Designing an antibody Fv against ThiS

The target is the bacterial sulfur carrier protein ThiS: MNILLNGQPTTLPETATVLTAVEHLHGSSLAQEDTRRGIAIARNQTVIPRSTWQDTPLAEGDTLEVITAVQGG

The starting Fv, with heavy (HC) and light (LC) chains each numbered sequentially: VH: QVQLKESGPGLVAPSQSLSITCTVSGFSLTDYTVNWIRQPPGKGLEWLGMIFSGGSTRYNSALKSRLSITKDNSKSQVFLKMNSLQTDDTARYYCARGNSESSNLGIFGYWGQGTLVTVSA VL: DIQMTQTTSSLSASLGDRVTISCRASHDVHNNLNWYQQKPDGTLKLLIYYTDNLQSGVPSRFSGSGSGTDYSLTISNLEQEDVATYFCQQEFYLPLTFGGGTKLEIK

Predicted complex (target, then binder):
């Protein structure tokens, strides 16, 4: 399935969840544990609670946005 | 040690409902997706559906109107229910867990031994 | 639904042989292709996941390859314990689908 992840076209299996997309991003080298705790995820402009990431399936055309406190620098 | 074991009725009459229990050990159902797969005698494998660690479900669309997958995390049990059985529902029914080496949820890393269900008048 | 085709349903080979089992998907599965072994008693075991990753505890004589719609399982140095039916399975599309299986026998 194809989604937008922070504006980037991203191809994921149809079994993917919000957690799958977050793990896709975890290849980034700069996240500290405290910074990761400041991360929120919006799917289609609705914030998805961290406790439900692994239980929130994605669909074709979903838009996911990462909200992080680190970007303020 | 990861283990899954299916327990079912053996023999069921047509038009009745099937209920199979997958009892798991060595892992928590709050951490892993569980899948159901069946195999008719002498035939290939058919995926029936999955239950996500958080309780959401996906079903094979060909069977969706007849299937229900639920679980009880505290009992380490996953349940398959299938309504309106016909003789072509005769199969060995398996439950399977994903592997720990990949975050992909459609990999069947650990399997139960399967339980034979025969649908016969 | 994505069709998974294993054109060879049955294969005979000798001990020590190298065998290759083919699997073709009706659509690109983006390397989301797994291989399973089913022993004659019905026991199922994951061999290869994501095209070419060997599952822990599986002998290194098993290997996988492929991309797009065409995938293969190779067994080097065939042993008696390899008598089984081998299934490919795609995990990119729902429903998850399996190939029809390739039964391997020793001459």
């Amino acid at each position: 399935m194809n989604i937008l992840l922070n504006g980037q076209p991203t191809t994921l299996p149809e079994t993917a969840t919000v957690l799958t997309a977050v793990e896709h991003l975890h290849g980034s080298s700069l996240a500290q544990e405290d910074t990761r705790r400041g991360i929120a995820i919006a799917r289609n402009q609705t914030v998805i609670p961290r406790s439900t990431w692994q239980d929130t399936p994605l669909a074709e055309g979903d838009t996911l946005e990462v909200i992080t406190a680190v970007q303020g620098g | 040690q990861v283990q899954l074991k299916e327990s079912g009725p053996g023999l069921v009459a047509p038009s009745q409902s099937l209920s199979i229990t997958c009892t798991v050990s060595g892992f928590s159902l709050t951490d892993y997706t569980v899948n159901w797969i069946r195999q008719p005698p002498g035939k290939g494998l058919e995926w029936l559906g999955m239950i996500f660690s958080g309780g959401s479900t996906r079903y094979n669309s060909a069977l969706k109107s007849r299937l229900s997958i639920t679980k009880d995390n505290s009992k380490s049990q996953v349940f398959l229910k299938m309504n309106s059985l016909q003789t072509d529902d005769t199969a060995r029914y398996y439950c399977a867990r994903g592997n720990s080496e990949s975050s992909n949820l459609g990999i069947f890393g650990y399997w139960g031994q399967g339980t034979l269900v025969t649908v016969s008048a | 639904d994505i069709q998974m085709t294993q054109t060879t349903s049955s294969l005979s080979a000798s001990l020590g042989d190298r065998v290759t089992i083919s699997c073709r998907a009706s659509h690109d599965v983006h390397n989301n292709l797994n291989w399973y072994q089913q022993k004659p008693d019905g026991t199922l075991k994951l061999l290869i996941y994501y095209t070419d990753n060997l599952q822990s505890g599986v002998p290194s004589r098993f290997s996988g390859s492929g991309s797009g719609t065409d995938y293969s399982l190779t067994i080097s140095n065939l042993e008696q314990e390899d008598v089984a039916t081998y299934f490919c399975q795609q995990e990119f599309y729902l429903p998850l689908t399996f190939g029809g299986g390739t039964k391997l026998e020793i001459k």

All structures and binding outcomes here are computed predictions, not measurements.

Round 1. HC Ser56 in CDR-H2 rests on target Pro57, LC His30 makes no steady contact, and LC Glu91 grazes target Pro13 and Thr15. What does HC S56A + LC H30K + LC E91D do?

Prediction: Computed binding goes up sharply, making this the running best. The new residues contact what the old ones did, and HC Ser103 loses a hydrogen bond to target Glu23, so the contacts leave the gain unexplained.

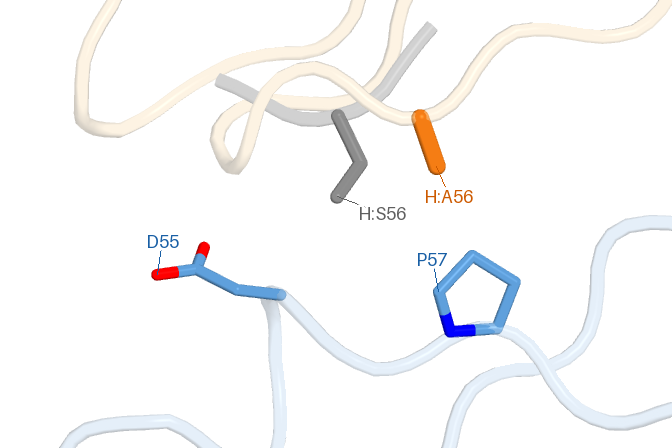
HC S56A beside target Asp55 and Pro57, with the old side chain gray, the new one orange and target residues blue. The close-ups each come from a single predicted structure, whose polar contacts are dashed; some don't hold up in repeat predictions, and the text doesn't count them.

Round 2. HC Thr30 brushes target Gln54 and Asp55, while HC Phe52 lies against target Thr17 and Pro57. How does HC T30H + F52N fare?

Prediction: Computed binding goes down steeply. HC His30 finds no steady partner, and HC Asn52 only skims target Asp55 and Pro57. Losing the ring's broad surface probably hurts.

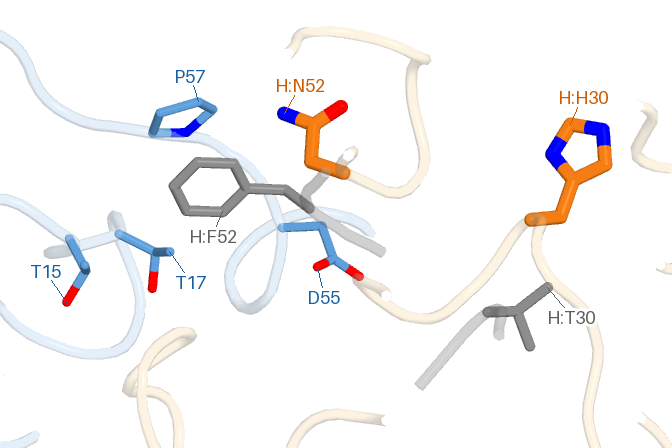
HC F52N + T30H with target Thr15, Thr17, Asp55 and Pro57.

Round 3. Near HC Phe52, HC Gly54 just reaches target Asp55; HC Asn104 in CDR-H3 has no stable contact. What follows from HC F52R + G54A + N104P?

Prediction: Computed binding goes far down, with no reliable pose. A flexible, charged arginine may be a poor substitute for the ring, though any of the three could be responsible.

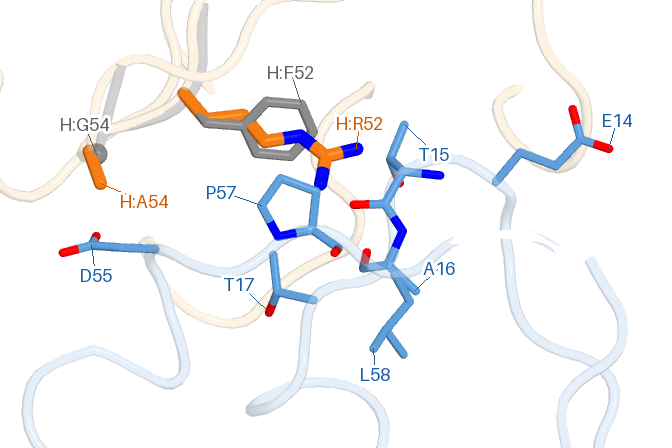
HC F52R + G54A laid onto the earlier pose, near target Thr15, Thr17, Asp55 and Pro57.

Round 4. HC Ser53 hydrogen-bonds to target Asp55. LC Phe92 in CDR-L3 covers target Thr11, Leu12 and Pro13 and bonds backbone to backbone with Glu14. What about HC S53D + LC F92Y?

Prediction: The pose becomes uncertain and computed binding goes down heavily. The new aspartate may repel target Asp55, or the added hydroxyl may fit poorly.

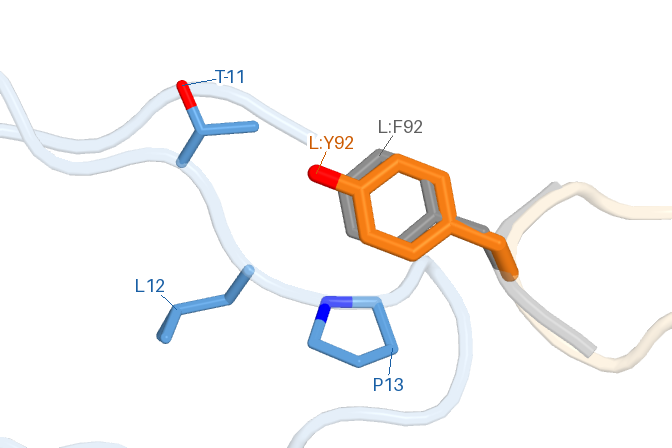
LC F92Y with target Thr11, Leu12 and Pro13.

Round 5. HC Gly54 sits at the edge of target Asp55, and LC Tyr93 leans on target Glu14. Where does HC G54I + LC Y93F lead?

Prediction: Computed binding goes down markedly. HC Ile54 reaches target Pro57, but HC Ala56 loses that contact and HC Phe52 leaves target Thr17, suggesting that bulk displaces the loop. LC Phe93 only grazes target Glu14.

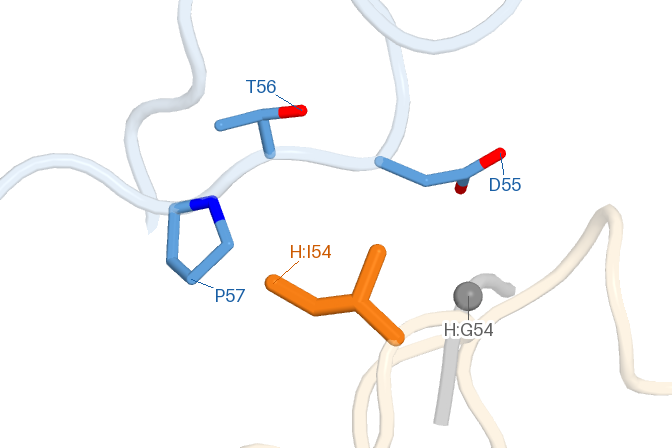
HC G54I with target Asp55, Thr56 and Pro57.

Round 6. In CDR-H3, HC Ser103 lightly touches target Glu23, as HC Leu105 does target Thr15 and Thr17. What is the effect of HC S103T + L105F?

Prediction: Computed binding goes down. Yet HC Thr103 packs against target Thr20 and Glu23, and HC Phe105 against both target Thr15 and Thr17. The fuller contacts do not account for the loss.

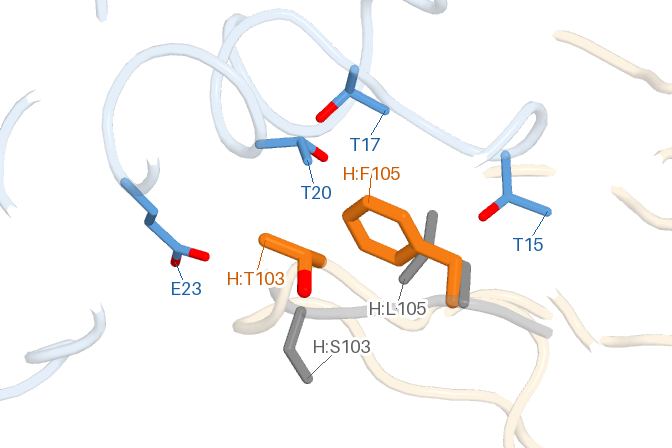
HC L105F + S103T with target Thr15, Thr17, Thr20 and Glu23.

Round 7. HC Phe52 spans target Thr17 and Pro57, while HC Ser102 meets the target helix at Leu19 and hydrogen-bonds to Glu23. What comes of HC F52Y + S102W?

Prediction: Computed binding goes up, and both mutations join the running best. HC Tyr52 keeps the ring contacts and adds packing and a hydrogen bond at target Thr15, the bond going to its backbone. HC Trp102 covers target Leu19 and Glu23, with its backbone bonding to Thr20. The backbone of HC Gly55 and Ala56 now bonds to target Asp55, as HC Ser53 lets go. Either aromatic could supply the gain.

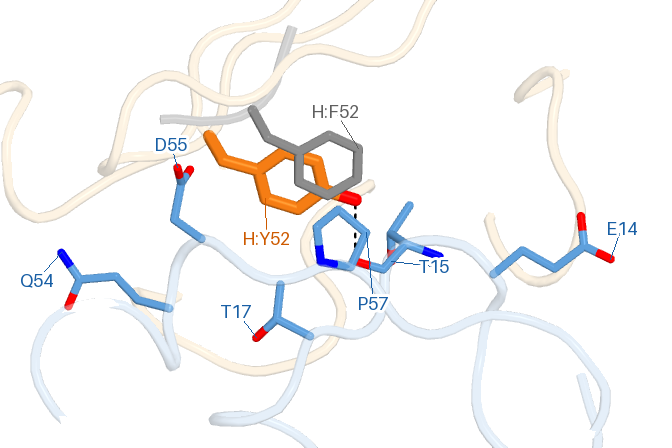
HC F52Y with target Thr15, Thr17, Asp55 and Pro57.

Round 8. HC Tyr52 now bridges target Thr15, Thr17 and Pro57. LC Leu94 holds target Glu14 through packing and a backbone hydrogen bond. How does HC Y52L + LC L94I compare?

Prediction: Computed binding goes down a long way. LC Ile94 preserves its hold and adds target Thr15, whereas HC Leu52 touches only target Asp55. The missing ring and hydroxyl are the likelier cause.

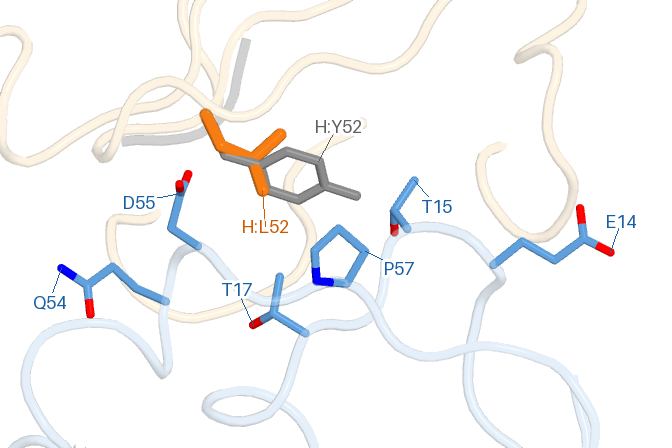
HC Y52L with target Thr15, Thr17, Asp55 and Pro57.

Round 9. The HC Gly54 backbone bonds to target Asp55, and LC Phe92 and Leu94 line target Thr11 through Glu14. What happens with HC G54A + LC F92M + LC L94H?

Prediction: No dependable pose emerges, and computed binding goes down sharply. Two contact areas change at once, so the cause cannot be singled out.

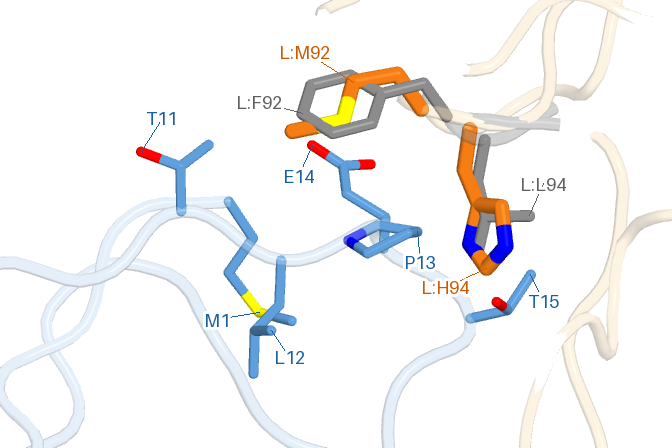
LC F92M + L94H with target Thr11 through Thr15.

Round 10. HC Gly54 bonds to target Asp55, and LC Leu96 brushes target Thr15. What would HC G54Y + LC L96H do?

Prediction: Computed binding goes far down, leaving the pose unresolved. Glycine allows backbone angles that other residues resist, which this turn may need.

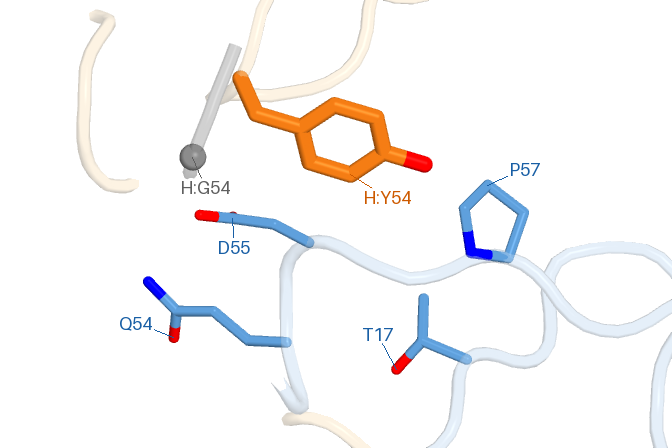
HC G54Y with target Thr17, Gln54, Asp55 and Pro57.

Round 11. Flanking that glycine, HC Ser53 grazes target Gln54, and the HC Gly55 backbone bonds to target Asp55. How does HC S53T + G55K turn out?

Prediction: Computed binding goes up, and this becomes the running best. HC Thr53 packs against target Gln54, plausibly through its extra methyl, and HC Lys55 retains the backbone bond. HC Tyr52 and Ala56 gain packing on target Asp55, and HC Ala56 regains target Pro57. Lysine may suit the acidic neighbor, though no salt bridge appears.

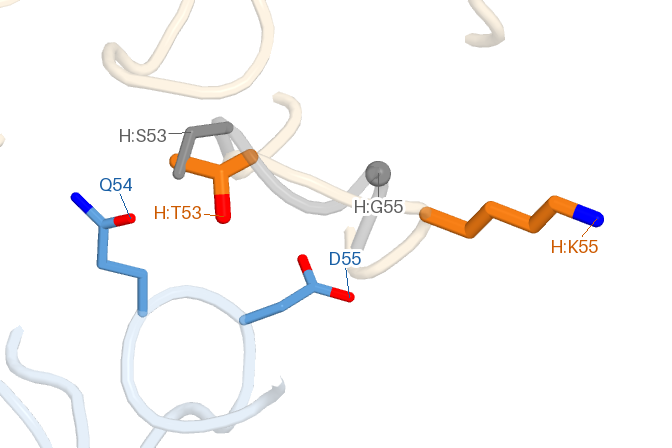
HC S53T + G55K with target Gln54 and Asp55.

Round 12. HC Thr53 rests on target Gln54, HC Trp102 on the target helix, and HC Leu105 on target Thr15. What results from HC T53E + W102E + L105F?

Prediction: Computed binding goes down steeply and the pose shifts. HC Glu53 and Phe105 keep their partners, but HC Glu102 merely brushes target Glu23. Replacing a large ring with an acid near another acid is probably costly.

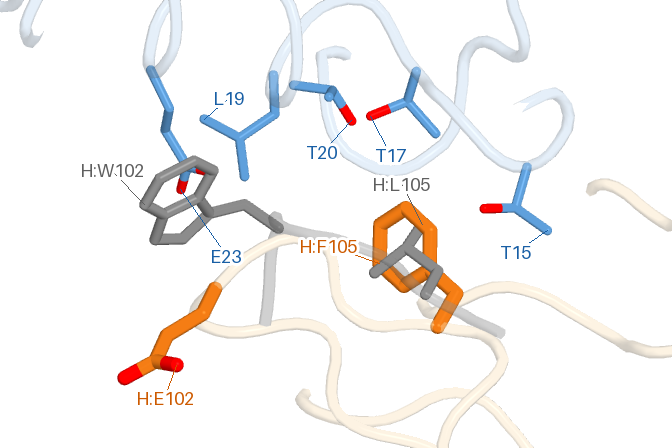
HC W102E + L105F with target Thr15, Leu19, Thr20 and Glu23.

Round 13. HC Met50 touches target Thr15, HC Lys55 bonds to target Asp55, and HC Arg58 bonds to the target backbone at Glu14 and Leu58. What about HC M50N + K55R + R58Y?

Prediction: Computed binding goes down greatly, without a trustworthy pose. Tyrosine probably cannot reproduce arginine's bridge between two backbone sites, though its effect is not isolated.

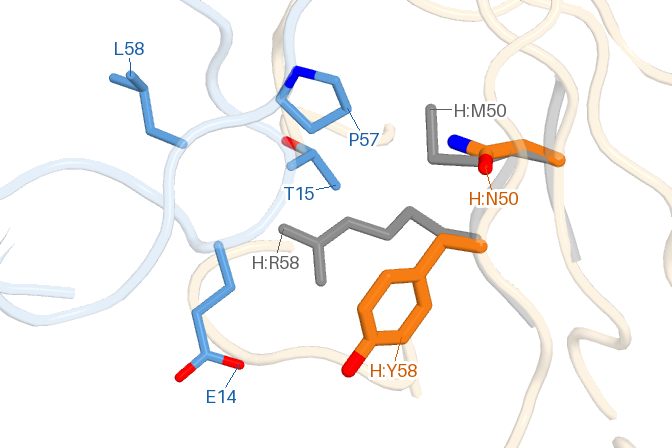
HC R58Y + M50N laid onto the earlier pose, with target Glu14, Thr15, Pro57 and Leu58.

Round 14. HC Leu105 packs against target Thr15, LC Asn32 skims target Pro13, and LC Tyr93 lies on target Glu14. How does HC L105K + LC N32M + LC Y93E fare?

Prediction: Down goes computed binding, by a wide margin. LC Met32 gains packing on target Pro13 while LC Phe92 loses it, and HC Lys105 makes only glancing contacts. LC Glu93 puts negative charge beside target Glu14, a likely repulsion.

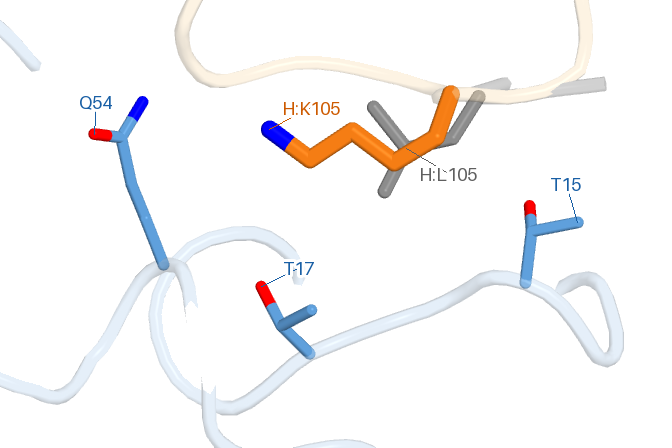
HC L105K with target Thr15, Thr17 and Gln54.

Round 15. HC Thr53 and the HC Glu101 backbone both engage target Gln54, while LC Phe92 covers target Thr11 to Pro13. What follows from HC T53N + HC E101L + LC F92T?

Prediction: Computed binding goes down heavily. HC Asn53 adds a hydrogen bond to target Gln54, but HC Leu101 disengages and HC Trp102 loses target Leu19 and Thr20. LC Thr92 keeps only its backbone bond, suggesting that the ring's packing matters.

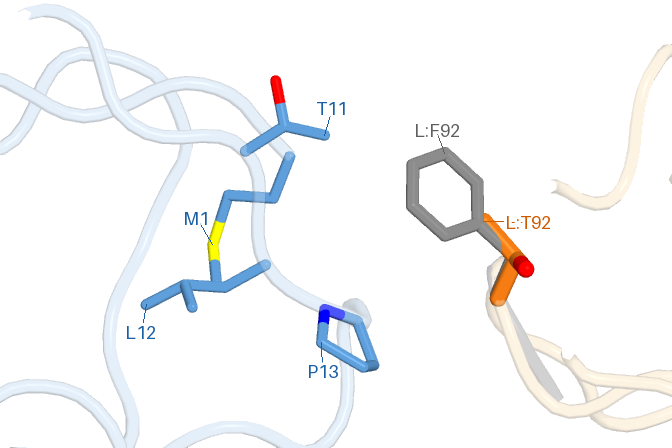
LC F92T with target Met1, Thr11, Leu12 and Pro13.

Round 16. HC Gly54 and Glu101 make backbone bonds to target Asp55 and Gln54 respectively, and LC Tyr93 contacts target Glu14. Where does HC G54T + HC E101D + LC Y93T lead?

Prediction: Computed binding goes far down and the pose is undetermined. Branched threonine may strain the glycine turn, though the other mutations could contribute.

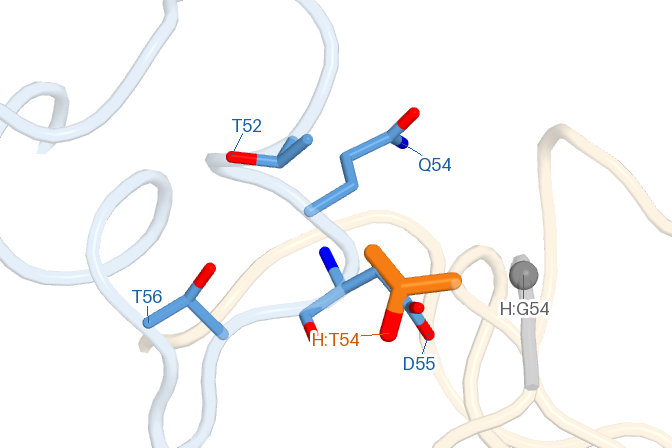
HC G54T laid onto the earlier pose, with target Thr52, Gln54, Asp55 and Thr56.

Round 17. With HC Gly54 at target Asp55 and LC Phe92 over target Thr11 to Pro13, what does HC G54S + LC F92R do?

Prediction: Computed binding goes down sharply, again with no settled pose. Even serine may disturb the turn, and arginine likely suits the largely nonpolar patch poorly.

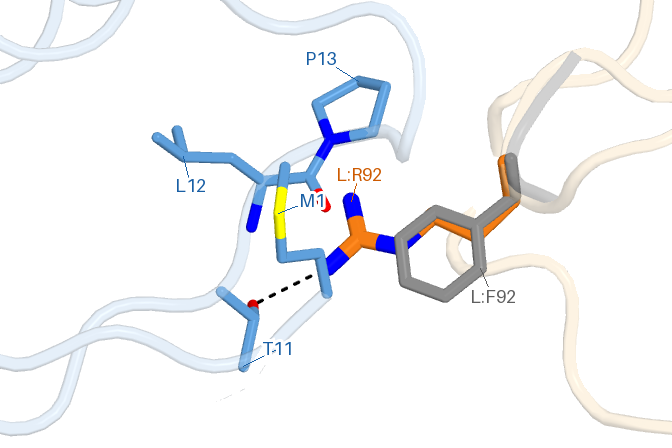
LC F92R with target Met1, Thr11, Leu12 and Pro13.

Round 18. HC Ala56 nestles against target Asp55 and Pro57, and the HC Glu101 backbone bonds to target Gln54. What comes of HC A56M + E101L?

Prediction: Computed binding goes down. HC Met56 keeps alanine's contacts, but HC Tyr52 loses target Asp55 and Pro57, perhaps crowded out. HC Leu101 trades its bond for packing on target Leu19.

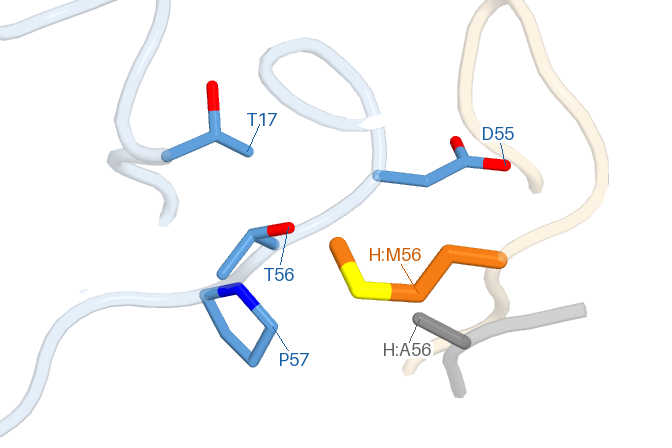
HC A56M with target Thr17, Asp55, Thr56 and Pro57.

The overall best is the round 11 design, carrying HC F52Y + S53T + G55K + S56A + S102W and LC H30K + E91D. Its modelled interface is confident, and its computed binding is far above the start.

Its sequence: VH: QVQLKESGPGLVAPSQSLSITCTVSGFSLTDYTVNWIRQPPGKGLEWLGMIYTGKATRYNSALKSRLSITKDNSKSQVFLKMNSLQTDDTARYYCARGNSEWSNLGIFGYWGQGTLVTVSA VL: DIQMTQTTSSLSASLGDRVTISCRASHDVKNNLNWYQQKPDGTLKLLIYYTDNLQSGVPSRFSGSGSGTDYSLTISNLEQEDVATYFCQQDFYLPLTFGGGTKLEIK

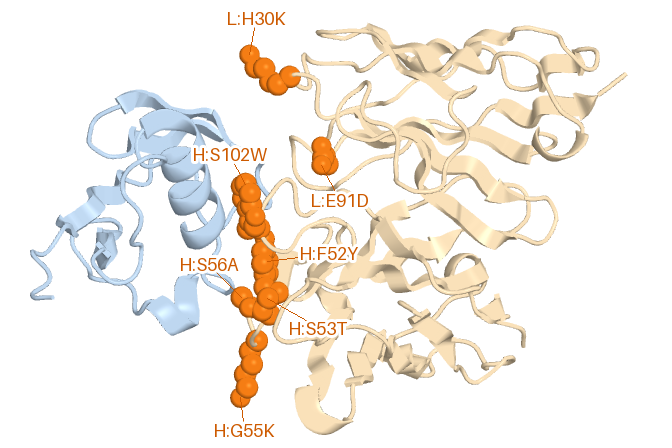
The whole complex, with the target pale blue, the binder pale orange and side chains changed from the start as orange spheres.

The predictions favor aromatic side chains at three sites: tyrosine at HC 52 across target Thr15, Thr17 and Pro57, tryptophan at HC 102 on the target helix, and phenylalanine at LC 92 over target Thr11 to Pro13. Against target Gln54 and Asp55, they favor HC Thr53, Gly54, Lys55 and a small Ala56, supported by the HC Glu101 backbone. HC Arg58 with LC Tyr93 and Leu94 holds target Glu14, while HC Met50 and Leu105 give nonpolar packing at target Thr15.

They disfavor any side chain tried at HC 54, any replacement tried for LC Phe92, nonaromatic residues at HC 52, extra bulk at HC 56 or 105, and new acids near target Glu14, Glu23 or Asp55. Because mutations always came in groups, each preference is an inference, firmest where it recurs across rounds.